Nanobody recognition of glucose-inhibited division protein B

The target was glucose-inhibited division protein B from an unclassified Veillonella, possibly one domain of it: MGLHKVTTLHGRAEDISHDSAHREAYDLVTSRAVARLPVLLEWALPYVKQNGYMVALKGAAYEEEMAEASKALKILKGSIEQVKPVQLPTLDDKRAIIYIKKTGVTPKLYPRKPKDIKTKPLV

The starting binder was a 116-residue nanobody: EVQLVESGGGLVQAGGSLRLSCAASGSTFIDIAMGWYRQAPGKQRVVVASILPIGVAFYSNSVKGRFTISRDNAKNTVYLQMNSLKPEDTAVYYCWLLSDDFRNYWGQGTQVTVSS

This is the structural model for those sequences.
Amino acid sequence: MGLHKVTTLHGRAEDISHDSAHREAYDLVTSRAVARLPVLLEWALPYVKQNGYMVALKGAAYEEEMAEASKALKILKGSIEQVKPVQLPTLDDKRAIIYIKKTGVTPKLYPRKPKDIKTKPLV
Amino acid sequence: EVQLVESGGGLVQAGGSLRLSCAASGSTFIDIAMGWYRQAPGKQRVVVASILPIGVAFYSNSVKGRFTISRDNAKNTVYLQMNSLKPEDTAVYYCWLLSDDFRNYWGQGTQVTVSS
Repeated sequence: MGLHKVTTLHGRAEDISHDSAHREAYDLVTSRAVARLPVLLEWALPYVKQNGYMVALKGAAYEEEMAEASKALKILKGSIEQVKPVQLPTLDDKRAIIYIKKTGVTPKLYPRKPKDIKTKPLV
Repeated sequence: EVQLVESGGGLVQAGGSLRLSCAASGSTFIDIAMGWYRQAPGKQRVVVASILPIGVAFYSNSVKGRFTISRDNAKNTVYLQMNSLKPEDTAVYYCWLLSDDFRNYWGQGTQVTVSS
């Protein structure tokens, strides 16, 4: 089973992942939200089953964002399994597809309230 | 733009097997996932199986142990081996691709009919 998460619902998404019908219920979660990787991780990993995957598409700063994500990954129980760099034929910008495996159960505190996620990201 | 071309559907007796194929083509694209959905008469389209470029596969509970999804990244082709088919597997099977801009692409569908 897979789920596509609409970025326009990110504030509501934090509430929904506390619902047992949705929490850790999905094999594959993708996110279109424009946010740094630690924030995306806190939004998405609570939806992912153990051994399921989160997929993030990141632009030129992806290496920096991965470095920022170490704390979030440990807290939220995720691990970067593979980074697939991509180059579009007509663009100079670096991009990558990041595959993050869910390695355990995310603590119930997470996701925090939307304000805390944005102002105090897990970095 | 991505085009998906399916093949392999047909009529089979219960307990039999079919193998579906789907080739993706088009100008430059990068997929995040590929897979198969199905739609039985009067029902919503639901996921059957999906697979990531890194080879990790997911299955709906109704097909686990009977169906196997695989892919050939060099050919941009995904396969669905369907064994131990049941009448309730009767549906139109759609190839699905999620691209790196998060667009969904669908094939035209191929009919699978399982007779008792």

The site lay mainly on the target's strands. The binder's CDR2 loop covered target D27, L28, Y53, Q82 and Y99, CDR1 met target V55 and V86, and CDR3 rested on target T30, S31, R32 and L57. Numbering runs sequentially along each chain and follows no antibody scheme. All structures and binding effects were computed rather than measured. Each round made one swap in the parent, the best design up to that point.

Round 1 made P53V in CDR2, where the proline lay against target Y99. The variant came out far ahead in the prediction and became the parent. Valine kept Y99 and added target K84, although binder F102 lost target L57. The added contact may have helped, but so may freeing the loop from proline's backbone constraint.

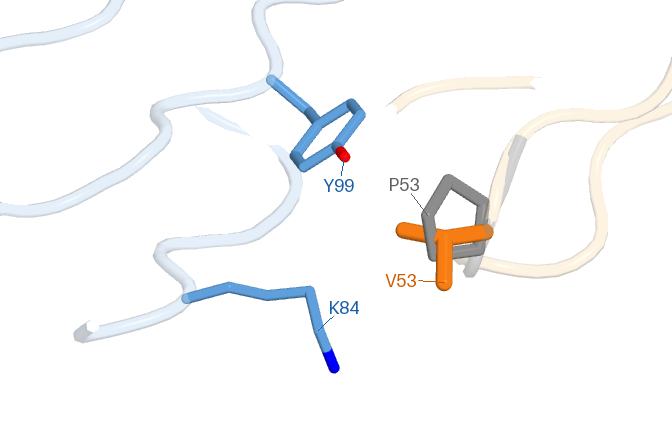
P53V beside target K84 and Y99, with the old side chain gray, the new one orange and target residues blue. Here and below, any dashes link polar atoms that lie close in one sampled model; only those that persist from model to model count as bonds in the text.

Round 2 tried Y59I at a CDR2 tyrosine that only grazed target H4. The swap was predicted to be tolerated, and the parent stayed. Isoleucine made no lasting contact, while binder F102 regained target L57. The tyrosine had apparently contributed little.

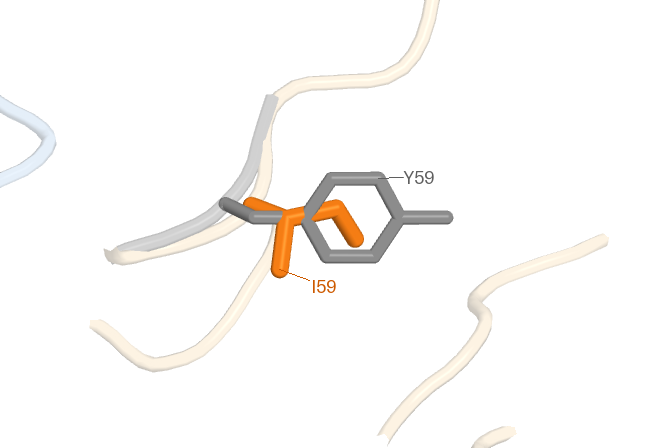
Y59I, with no target residue near enough to draw.

In round 3, L52Y replaced a CDR2 leucine seated on target L28 and Y53. It was predicted to be severely damaging and was dropped. The complex could not be modelled reliably, so crowding by the larger ring was only a conjecture.

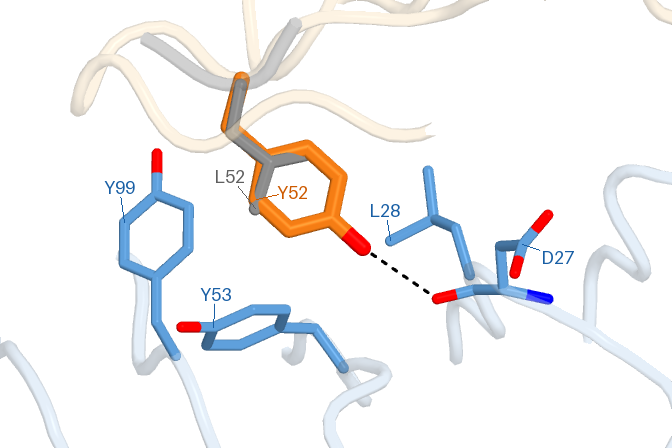
L52Y with target D27, L28, Y53 and Y99.

Round 4 brought I54K to CDR2, where isoleucine leaned on target Q82 and Y99. This design came out behind in the prediction. Lysine formed a salt bridge with target E81, but the binder shifted and its V53 lost target K84, while its F58 gained target G52 and its F102 target L57. The charge pair probably did not repay the nonpolar packing given up.

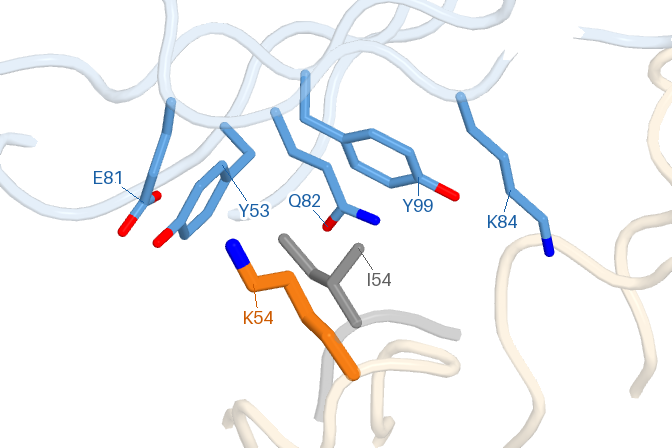
I54K with target Y53, E81, Q82, K84 and Y99.

The swap in round 5, W96L, concerned a CDR3 tryptophan touching target V6. The prediction put it behind the parent. Leucine held no steady contact, presumably because it lacked the reach of the indole.

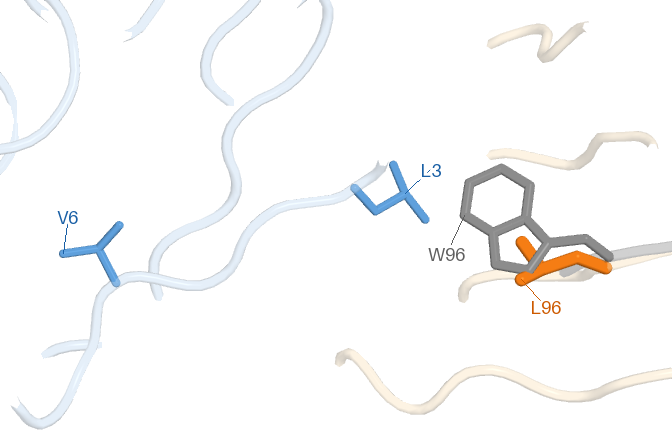
W96L with target L3 and V6.

Round 6 made S50F, exchanging a CDR2 serine that hydrogen-bonded to target H4. It was predicted to be advantageous and was carried forward. Phenylalanine lay against target V6, D27 and L28, and binder F58 picked up target G52. Covering this patch with a flat, nonpolar ring seemed to be worth more than a hydrogen bond that water could also supply.

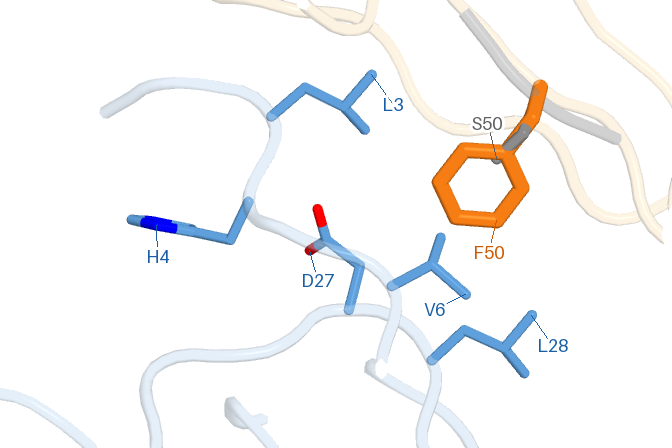
S50F with target L3, H4, V6, D27 and L28.

In round 7, T28N altered a CDR1 threonine that had no regular partner on the target. The prediction was about level, so the parent stood. Asparagine found no partner either, which probably explained the indifference, although binder F50 lost target V6.

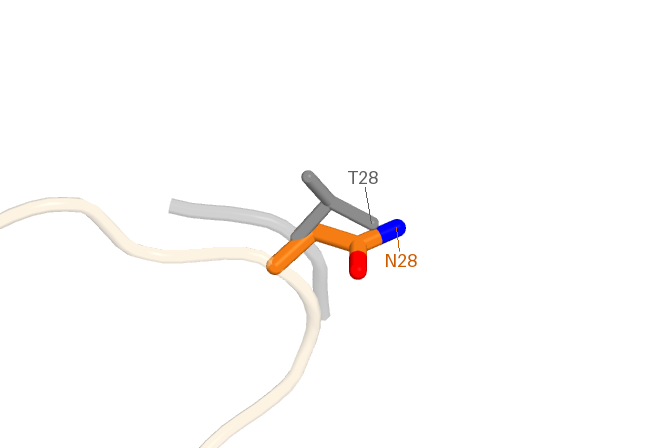
T28N, with no target residue close enough to show.

Round 8 tested F58L in CDR2, where the ring covered target D27, G52 and Y53. The swap was predicted to be damaging. Leucine merely brushed D27, suggesting that hydrophobic character without the phenyl ring's shape was insufficient.

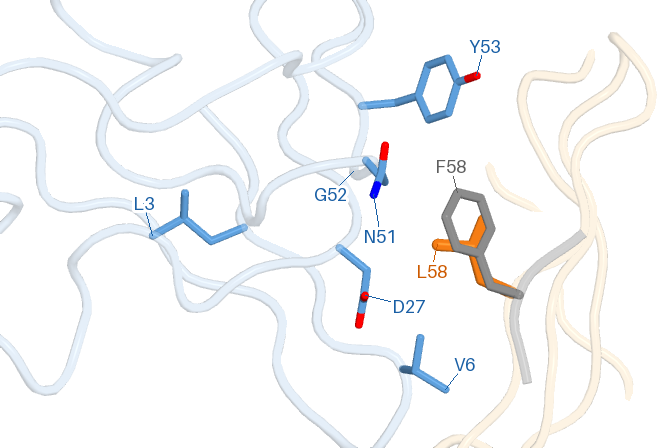
F58L with target L3, V6, D27, N51, G52 and Y53.

F50Y, in round 9, added a hydroxyl to the CDR2 ring lying on target V6, D27 and L28. It fell far behind in the prediction. Tyrosine kept V6 and L28 but not D27, while binder V53 lost target Y99 and binder F58 lost target G52. The hydroxyl may have lacked room or a polar partner, disturbing the rest of the loop.

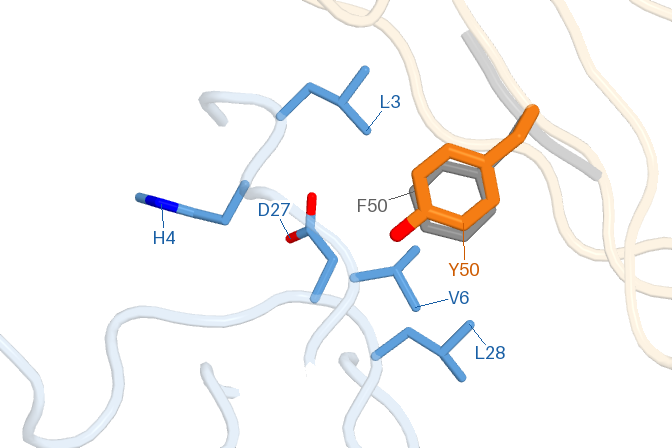
F50Y with target L3, H4, V6, D27 and L28.

Round 10 applied F50I to the same phenylalanine on target V6, D27 and L28. The prediction favored the parent. Isoleucine made only a glancing contact with target L3, so a shorter, branched side chain appeared unable to span the patch.

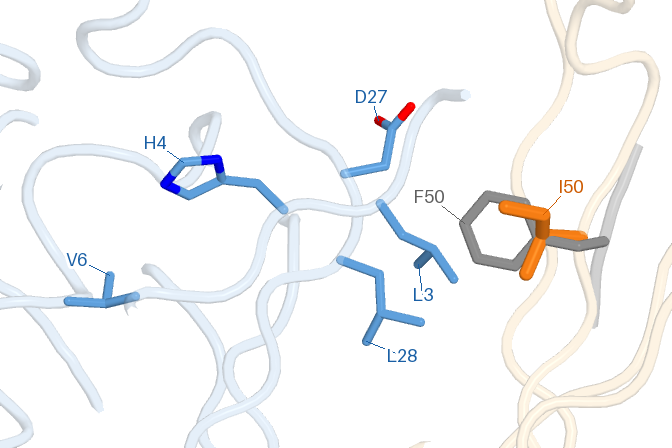
F50I with target L3, H4, V6, D27 and L28.

In round 11, V53A shortened the CDR2 valine touching target K84 and Y99. It was predicted to be tolerated, though the parent kept valine. Alanine only skimmed those residues, and the binder's pose moved. This suggested that the gain in round 1 owed more to removing proline than to valine's packing.

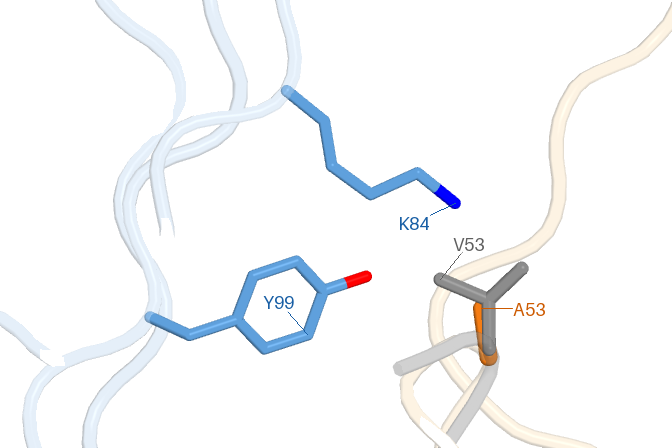
V53A with target K84 and Y99.

Round 12 introduced D100W in CDR3, where aspartate lightly touched target L57 and I97. The design came out ahead in the prediction and became the parent. Tryptophan spread across target L57, V86, L88, L91 and R95. Binder F102 also gained target V55 and A56, while binder F50 lost target V6. A broad indole probably suited this leucine-rich surface better than a small carboxylate, which is costly to remove from water.

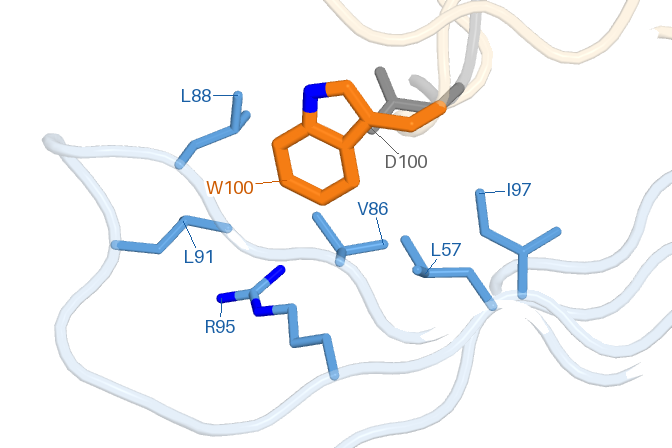
D100W with target L57, V86, L88, L91, R95 and I97.

Round 13 made I32L at a CDR1 isoleucine nestled against target V55, I97 and Y99. This was predicted to be damaging. Leucine lost Y99, binder W100 lost target V86, and binder F102 lost target V55 and A56, although binder W96 gained target L3. Since the two side chains are isomers, the position of the branch probably mattered.

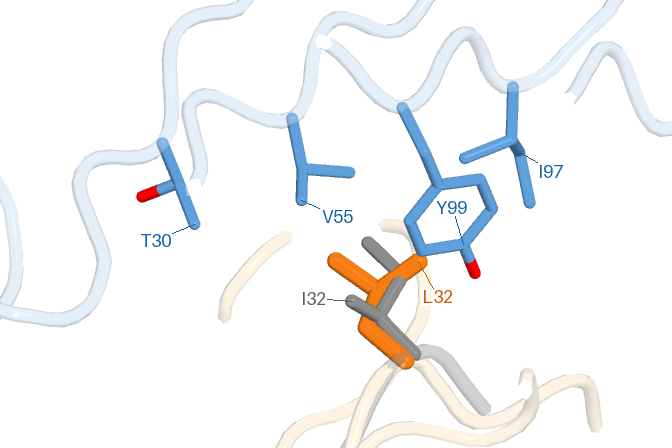
I32L with target T30, V55, I97 and Y99.

In round 14, F102Q replaced the CDR3 ring contacting target T30, S31, R32, V55, A56 and L57. The prediction showed little change, and the parent was retained. Glutamine packed against target K5 and R32 and made a backbone hydrogen bond to K5. The binder shifted, its I32 losing target I97 and Y99 and its W100 losing target V86. The new interactions may have offset those losses.

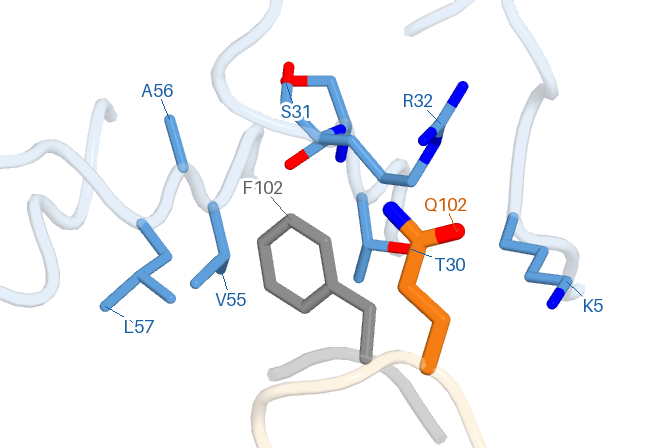
F102Q with target K5, T30, S31, R32, V55, A56 and L57.

Round 15 repeated L52Y on the current parent, whose leucine still sat on target L28 and Y53. It again came out far behind in the prediction. Tyrosine kept both and reached target Y99, but binder F58 lost target G52 and Y53, and binder W100 lost target V86. The added bulk seemed to displace other packing.

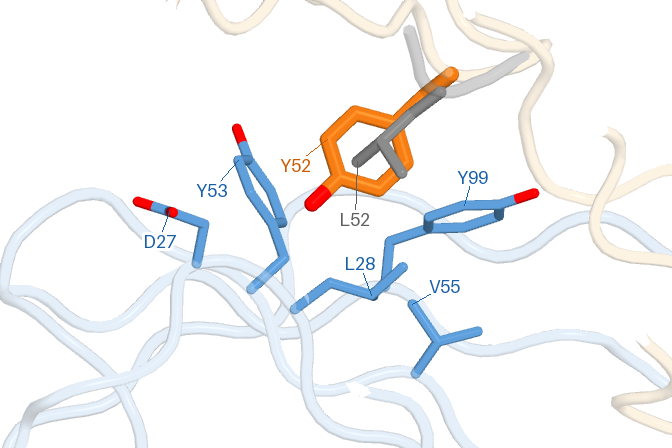
L52Y with target D27, L28, Y53, V55 and Y99.

F58W, in round 16, enlarged the CDR2 ring on target D27, G52 and Y53. The variant trailed the parent in the prediction. Tryptophan packed against D27 and hydrogen-bonded to it but left G52 and Y53. Binder I54 also lost target Y53, while binder F50 regained target V6. With leucine behind as well, the site appeared to fit phenylalanine's particular size and shape.

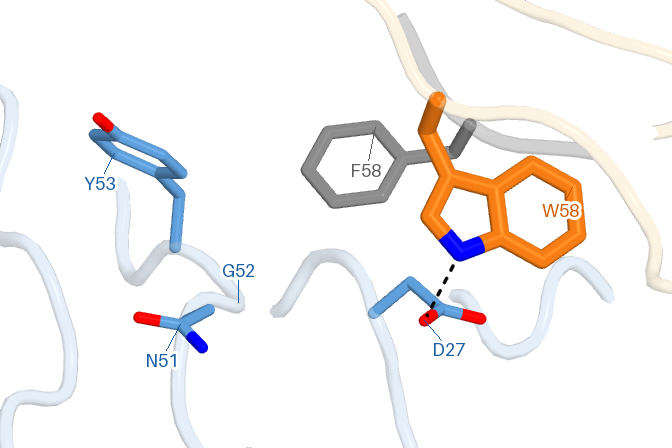
F58W with target D27, N51, G52 and Y53.

Round 17 tried D101Y at a CDR3 aspartate in faint contact with target L57. It was predicted to be damaging. Tyrosine only grazed target R32, L57 and L88. Binder L52 gained target Y99, target I97 passed from binder I32 to W100, and binder F102 lost target A56. These mixed changes did not clearly explain the result.

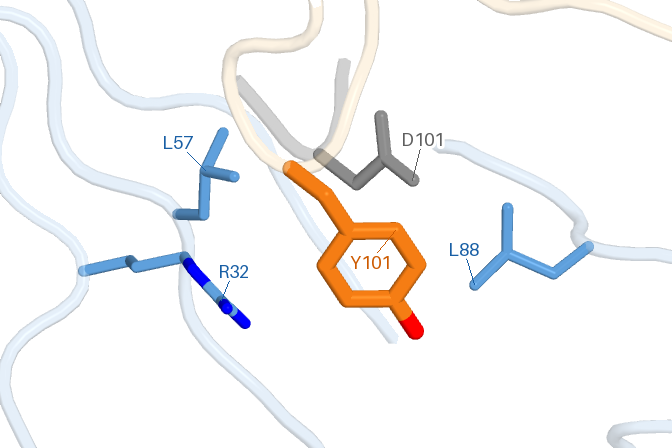
D101Y with target R32, L57 and L88.

In round 18, I54P exchanged the CDR2 isoleucine resting on target Y53, Q82, K84 and Y99. The prediction placed it behind the parent. Proline retained only Q82 and Y99, while binder V53 lost target K84 and binder F102 lost target A56. Reduced packing and a constrained backbone were both plausible causes.

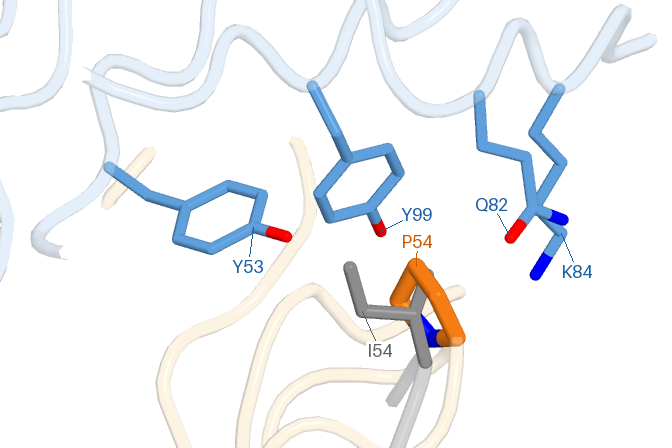
I54P with target Y53, Q82, K84 and Y99.

Round 19 made L52F at the CDR2 leucine on target L28 and Y53. The swap was predicted to be strongly damaging. Phenylalanine added target V55 and Y99, yet binder I54 lost target Y53 and binder W100 lost target V86. Because tyrosine had fared similarly, ring bulk was a likelier problem than the hydroxyl.

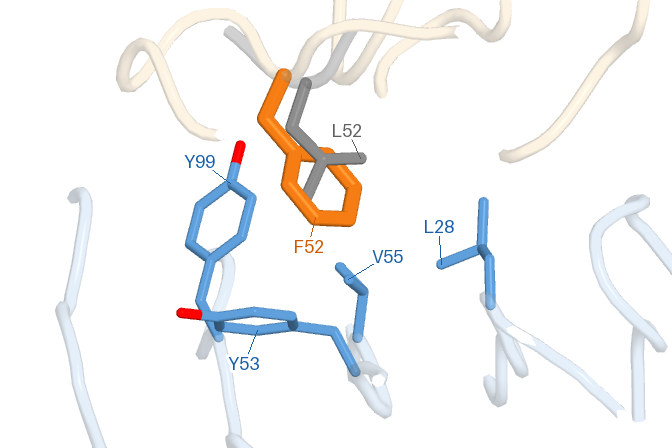
L52F with target L28, Y53, V55 and Y99.

The best design was the parent from round 12, carrying P53V, S50F and D100W. Its interface was modelled with confidence, and it came out far ahead of the start in the prediction: EVQLVESGGGLVQAGGSLRLSCAASGSTFIDIAMGWYRQAPGKQRVVVAFILVIGVAFYSNSVKGRFTISRDNAKNTVYLQMNSLKPEDTAVYYCWLLSWDFRNYWGQGTQVTVSS

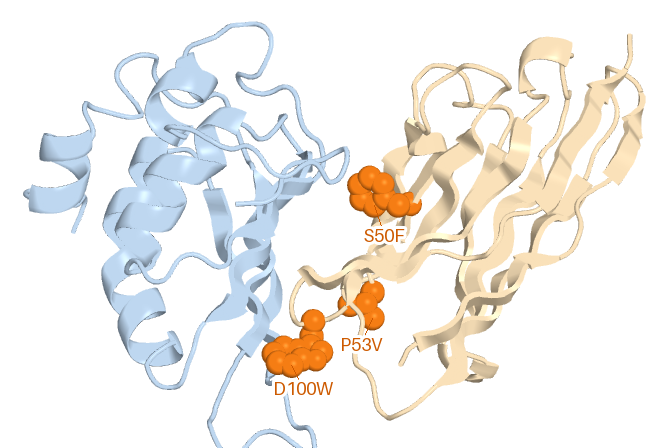
The final complex, with the target pale blue, the binder pale orange and the side chains from S50F, P53V and D100W as orange spheres.

The predictions favored closely fitted nonpolar side chains, with CDR2 carrying much of the interface. Among the residues tried, the binder did best with phenylalanine at 50 over target L28, leucine at 52 on target L28 and Y53, isoleucine at 54 against target Q82 and Y99, and phenylalanine at 58 across target D27, G52 and Y53. Binder position 53 accepted valine or alanine. Outside CDR2, the predictions favored isoleucine at 32, tryptophan at 96, and tryptophan at 100 on the patch around target L57, L88 and L91. Binder positions 28, 59 and 102 each tolerated the one swap tried.

The predicted liabilities in the binder were, above all, aromatic rings at 52, tyrosine at 50 and proline at 53. Less severe were serine or isoleucine at 50, lysine or proline at 54, leucine at 32, 58 or 96, tryptophan at 58, aspartate at 100 and tyrosine at 101. A new salt bridge, hydrogen bond or wider contact did not by itself improve predicted binding, and the favored side chains were those that fitted their own patch while leaving neighboring contacts largely intact.